Designing a minibinder against a LuxR family transcriptional regulator from Actinomycetes: a review of the interface, substitution by substitution

What stands out at this site is arginine. Several arginines project from the strands and neighboring loops of the target, a LuxR family transcriptional regulator from Actinomycetes, and between them lie small alanines and serines, a few greasy side chains and exposed stretches of backbone. A binder therefore has to satisfy positive charge and cover nonpolar surface at the same time. The starting point was a helical minibinder of 66 residues.

Target sequence: MATALDPLAAGEPAPGYRPGPRFRVHGQDAGARPRGRGTAWSVGQTEGMEPISLDARAGELLERAAVASSGRAAESMHGGHEHALRQTLLALTAGTGLAEHESPGEATLLVLRGHVRLSSGDASWEGRPGDLLTIPDARHALDAVEDSAVLLTVVKHP
Starting binder sequence: MTNREILEEYEKKIISLLENGKKEEAKQALREVAKKAPKEEVEDVAAIWFDFYDIPKSEVERIINQ

Both the structures and the outcomes described here are computed: models of each complex were generated and their interfaces scored to predict binding, and nothing was measured in a laboratory.

In the starting model, two binder helices did most of the work. On helix 1, Glu11 formed a salt bridge with target Arg72, and Glu19 did the same with target Arg139. On helix 3, Glu40 and Asp44 both paired with target Arg64, Glu41 hydrogen-bonded to target Ser69 and Ser70, and Ile48, Trp49 and Phe52 covered nonpolar surface. Asp54, in the loop that follows, bridged target Arg86 and Lys156.

Trial 1 combined E11F + E41N. In the parent sequence, Glu11 paired with target Arg72, while Glu41 lay against target Ala68 and Ser69 and hydrogen-bonded to Ser69 and Ser70. The pair was predicted to diminish binding, and the parent sequence stayed. Phe11 moved onto target Leu98, and Asn41 kept only a hydrogen bond to the backbone of Ser69. The likely cost was lost polar contact at position 41, though the two substitutions were not separated.

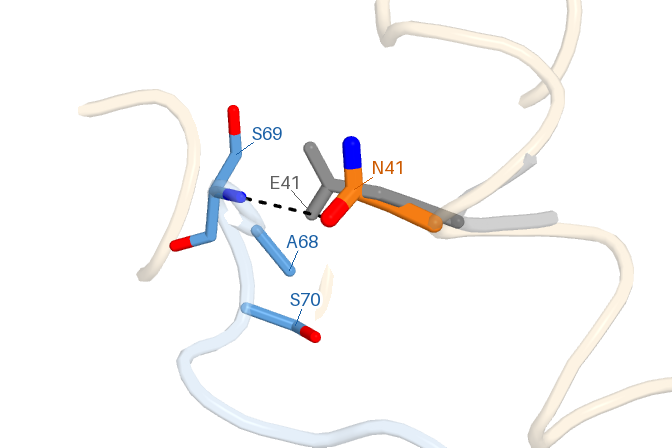
E41N beside target Ala68, Ser69 and Ser70, with the old side chain in gray, the new one in orange and the target's residues in blue. Dashes in these pictures mark polar contacts in a single prediction; the text follows the consensus of the predictions, so the two can differ.

Trial 2 tested I48M + Y53W on helix 3. Ile48 had been buried against target Ala74, Leu90 and Leu98, and Tyr53 against target Pro104. Binding was again predicted to diminish, so neither substitution was kept. Met48 touched Thr88 and Leu98 instead, while Trp53 stayed on Pro104. Methionine is more flexible than isoleucine and may have filled the space less well, but the trial cannot say which substitution mattered.

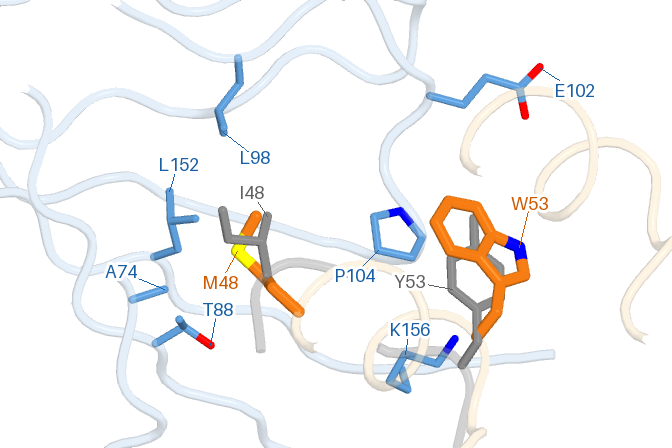
I48M and Y53W, with target Ala74, Thr88, Leu98, Glu102, Pro104, Leu152 and Lys156 drawn.

Trial 3 returned to helix 1 with E11Y + I15M. Glu11 still held its salt bridge with target Arg72, and Ile15 only grazed target Glu100 and His101. Predicted binding was about level with the parent sequence, which was retained. Tyr11 settled on target Leu98, Met15 reached His101, and the neighboring Glu8 took up the salt bridge with Arg72. That replacement bridge may have helped to balance the change.

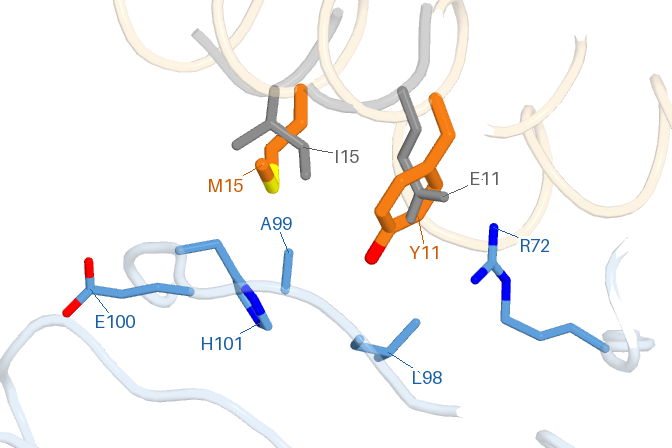
E11Y and I15M, with target Arg72, Leu98, Ala99, Glu100 and His101 drawn.

Trial 4 paired V45K + A47F, on helix 3. Val45 came only marginally near target Arg72, and Ala47 sat against target Ala74. This combination was predicted to diminish binding severely, and it was dropped. The model did not place the binder reliably, so no new contacts can be read from it. Lysine brings positive charge toward Arg72, and phenylalanine is far bulkier than alanine; either could be at fault.

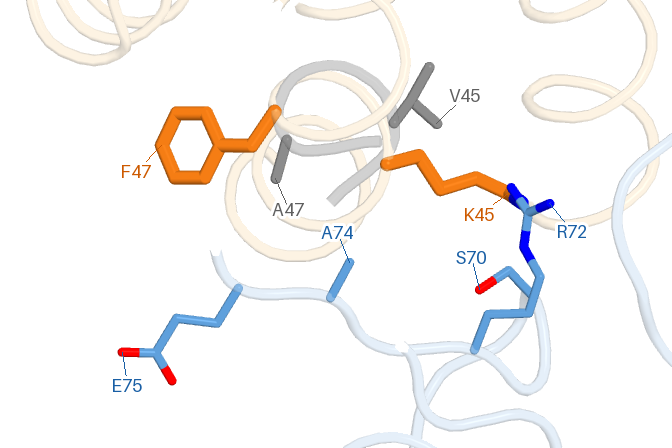
V45K and A47F laid onto the earlier design's pose, with target Ser70, Arg72, Ala74 and Glu75 drawn.

Trial 5 joined N3F + E11A. Asn3 skimmed target Ser69, near the start of helix 1, and Glu11 again paired with Arg72. The outcome was a predicted loss of binding, and the parent sequence went forward unchanged. Phe3 made no more of Ser69 than asparagine had, and Ala11 had no lasting contact with the target. Glu8 again bridged Arg72, so the loss of that pairing at position 11 is not a full explanation.

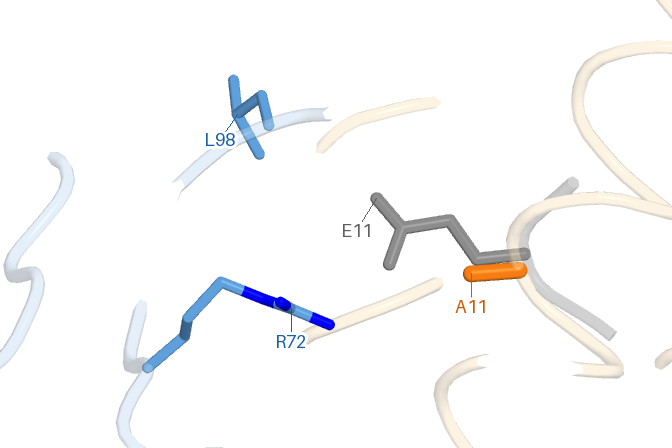
E11A, with target Arg72 and Leu98 drawn.

Trial 6 made a single substitution, E40Q. Glu40 had shared target Arg64 with Asp44, each through a salt bridge. The change was predicted to boost binding, and E40Q was carried forward into the parent sequence. Gln40 lay against Arg64 without a charge pairing, while Asp44 kept its own salt bridge there. One acid may be enough for this arginine, although the contacts alone do not show why glutamine should be better.

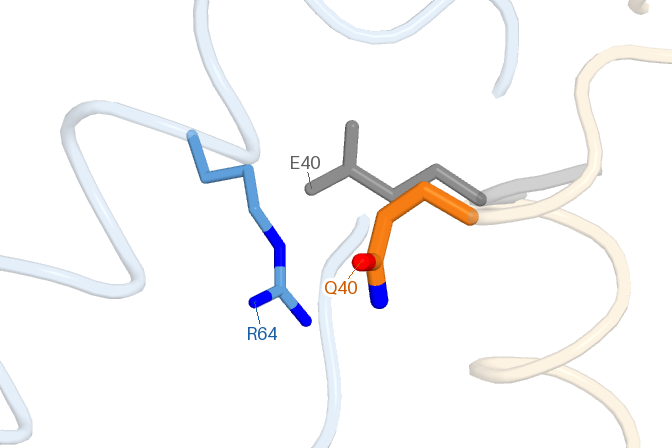
E40Q beside target Arg64.

Trial 7 reversed the charge at position 11 with E11R, replacing the glutamate that paired with target Arg72. Binding was predicted to diminish drastically, and the substitution was rejected. No dependable placement of the binder emerged, so there are no contacts to interpret. Repulsion between two arginines is the probable reason.

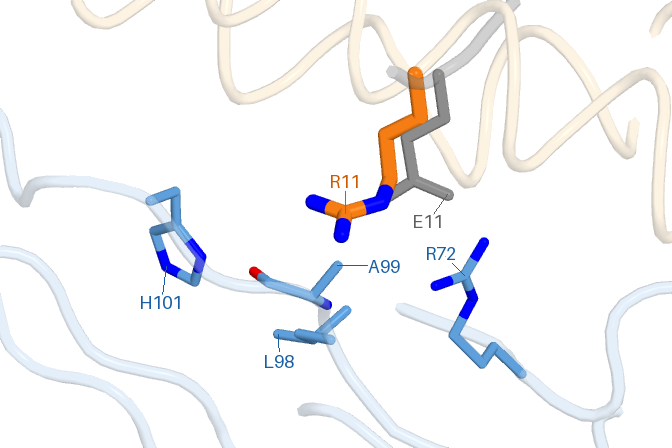
E11R, with target Arg72, Leu98, Ala99 and His101 drawn.

Trial 8 tested E41I alone. Glu41 was packed against target Ala68 and Ser69 and hydrogen-bonded to Ser69 and Ser70. The substitution was predicted to diminish binding by a wide margin, and Glu41 was retained. Ile41 rested on Ser70 only, and Gln40 left Arg64 for Ala68. An isoleucine side chain cannot form hydrogen bonds, which probably left this polar patch unsatisfied.

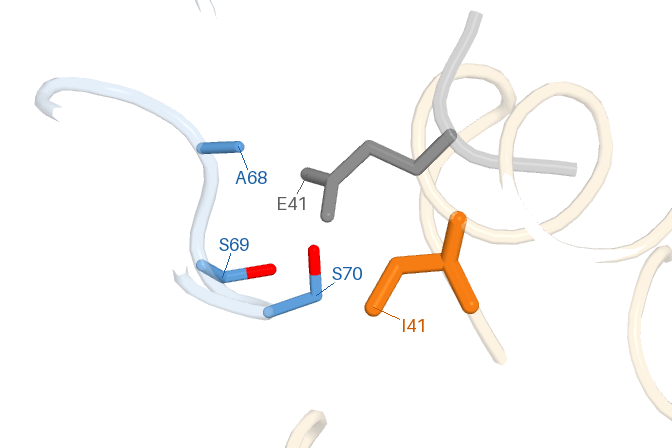
E41I, with target Ala68, Ser69 and Ser70 drawn.

Trial 9 placed E61K on helix 4, where Glu61 had no steady contact with the target. Predicted binding hardly moved, and the parent sequence stood. Lys61 made no steady contact either. The model did lose a salt bridge between binder Asp51 and target Arg86, but a position facing away from the target would be expected to matter little.

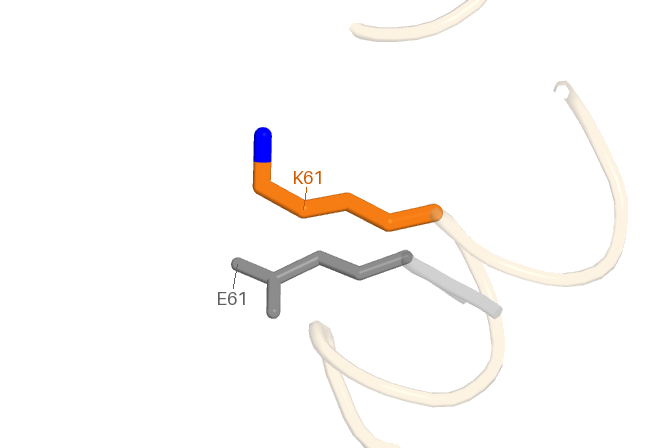
E61K, at a position with no target residue close enough to draw.

Trial 10 shortened an acid on helix 1 with E19D. Glu19 hydrogen-bonded to the backbone of target Glu102 and paired with target Arg139, despite the like charge of Glu102 nearby. Binding was predicted to diminish, and Glu19 remained. Asp19 kept both of those interactions in the model, whereas Asp51 and Asp54 lost salt bridges with Arg86 and Lys156. The local contacts therefore do not account for the drop.

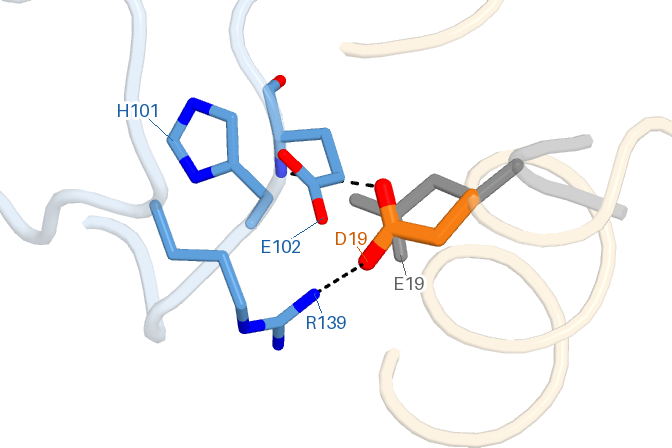
E19D, with target His101, Glu102 and Arg139 drawn.

Trial 11 examined N3F by itself, at the edge of the interface near target Ser69. It was predicted to leave binding essentially unchanged, and it was not adopted. Phe3 made the same marginal contact as Asn3. The extra nonpolar surface seems to have found nothing to cover.

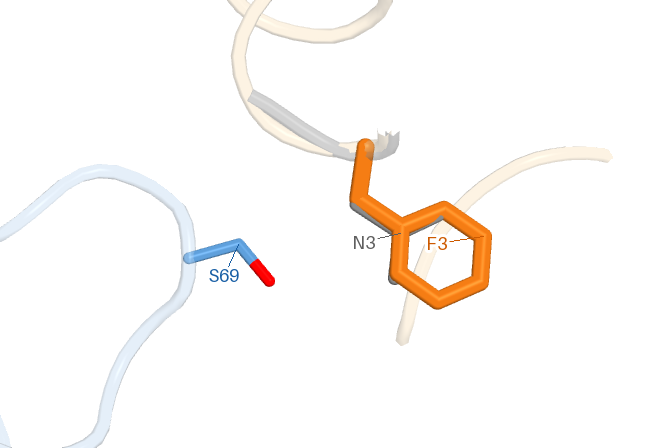
N3F beside target Ser69.

Trial 12 introduced E19R, reversing the charge of the residue that bridged target Arg139 and hydrogen-bonded to the backbone of Glu102. The prediction was a steep fall in binding, and the parent sequence was kept. Arg19 formed a salt bridge with Glu102, but the pairing with Arg139 was gone. Bringing a positive charge near Arg139 probably cost more than the new bridge returned.

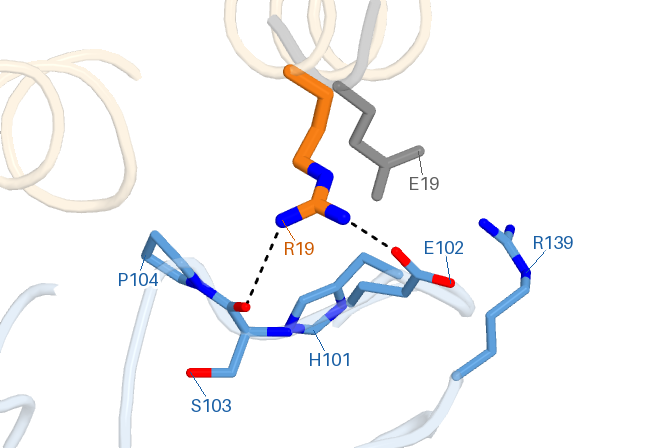
E19R, with target His101, Glu102, Ser103, Pro104 and Arg139 drawn.

Trial 13 tested D44F. Asp44 was by now the only binder residue holding target Arg64 in a salt bridge, and it also lay against Ala73 and Ala74. Binding was predicted to diminish, and Asp44 was retained. The binder shifted, and Phe44 covered Arg72, Ala73, Ala74, Leu90 and Leu98. The added nonpolar contact apparently did not repay the loss of the charge pairing with Arg64.

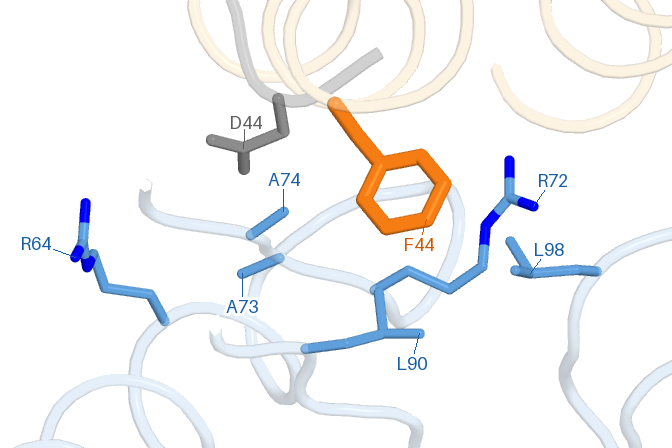
D44F, with target Arg64, Arg72, Ala73, Ala74, Leu90 and Leu98 drawn.

Trial 14 put P56N in the loop before helix 4, where Pro56 only brushed target His81. The predicted effect on binding was negligible, and the proline stayed. Asn56 gained a hydrogen bond to His81, while Asp44 lost its packing on Ala74. A single new hydrogen bond at an exposed edge may add little.

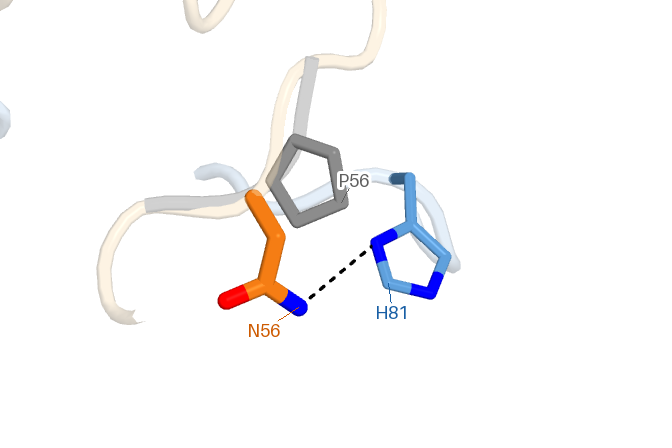
P56N beside target His81.

Trial 15 brought together A46L + K57E. Neither Ala46, on helix 3, nor Lys57, at the start of helix 4, had steady contact with the target. The pair was predicted to boost binding greatly, and both substitutions were carried forward. As the binder shifted, Glu57 packed on target Trp41 and hydrogen-bonded to His81, even with the like-charged Glu82 close by. Leu46 still touched nothing on the target. The new contacts point to Glu57, but the two changes were never tested apart.

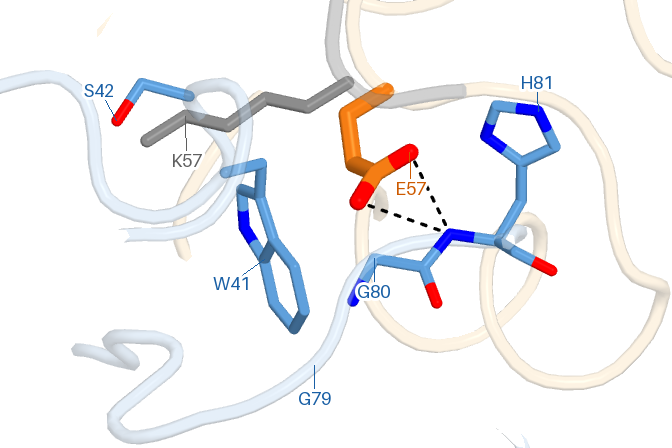
K57E, with target Trp41, Ser42, Gly79, Gly80 and His81 drawn.

Trial 16 combined E43N + D54E. Glu43 barely met target Trp41, and Asp54 formed a salt bridge with target Arg86. Binding was predicted to stay about the same, so the parent sequence was unaltered. Asn43 remained marginal, and Glu54 kept the bridge to Arg86 while also lying against Lys156. Preserving the acid probably preserved the main interaction.

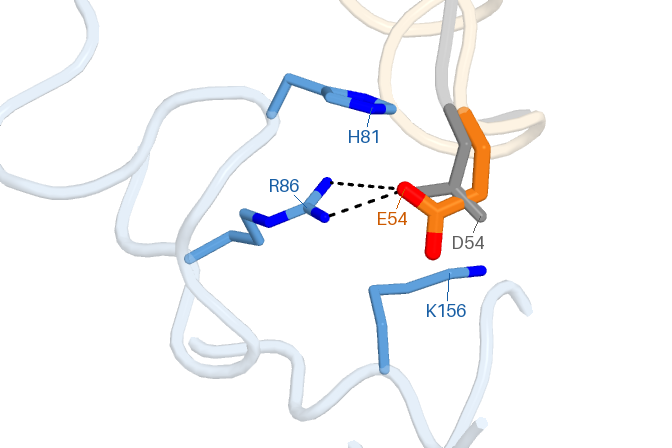
D54E, with target His81, Arg86 and Lys156 drawn.

Trial 17 made the small enlargement V45L. After the earlier shift, Val45 was packed on target Arg72. The substitution was predicted to diminish binding sharply, and Val45 was kept. Leu45 touched both Ser70 and Arg72, but the binder moved again, and contacts by Arg4, Asp44 and Ala47 were lost. The larger side chain may simply not fit in this space.

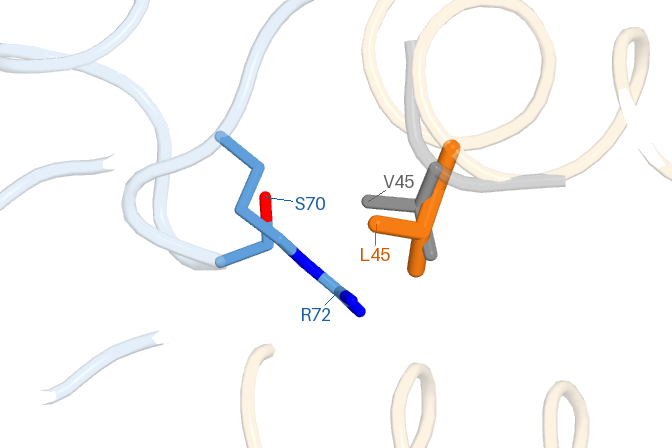
V45L, with target Ser70 and Arg72 drawn.

The best design overall was therefore the starting sequence with E40Q + A46L + K57E, predicted to bind far better than the start.

Final binder sequence: MTNREILEEYEKKIISLLENGKKEEAKQALREVAKKAPKQEVEDVLAIWFDFYDIPESEVERIINQ

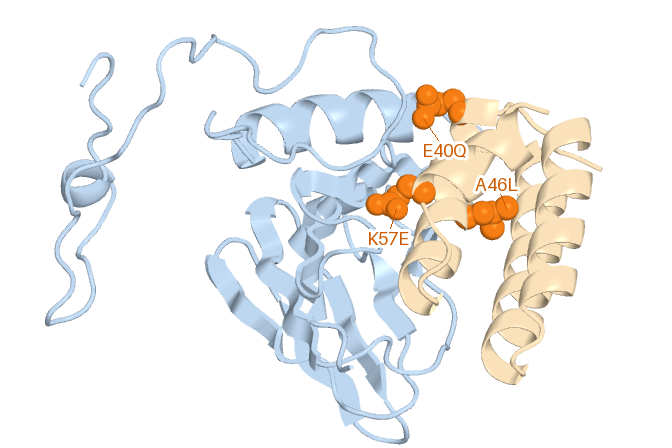
The whole final complex, with the target in pale blue, the binder in pale orange and the side chains that differ from the start as orange spheres.

The predictions favor a binder that meets this target's arginines with well-placed acids. Position 19 wants glutamate for Arg139: aspartate was predicted to be weaker and arginine much weaker. Position 44 wants aspartate for Arg64, with glutamine favored beside it at position 40. Position 11 suits glutamate near Arg72; tyrosine was tolerated alongside I15M, but arginine should be avoided. Position 41 needs glutamate's hydrogen bonds to Ser69 and Ser70, not a greasy side chain. Position 54 accepts either acid, at least when tested with E43N. Position 45 favors valine, since leucine was predicted to be costly there. Glutamate at position 57 looks valuable against Trp41 and His81, though its share of the gain remains tied to Leu46. Ile48, Trp49 and Phe52 supply the nonpolar core of the modelled interface; methionine at 48 was tried only together with Y53W, and the other two were never varied. Positions 3, 56 and 61 appear to offer little leverage.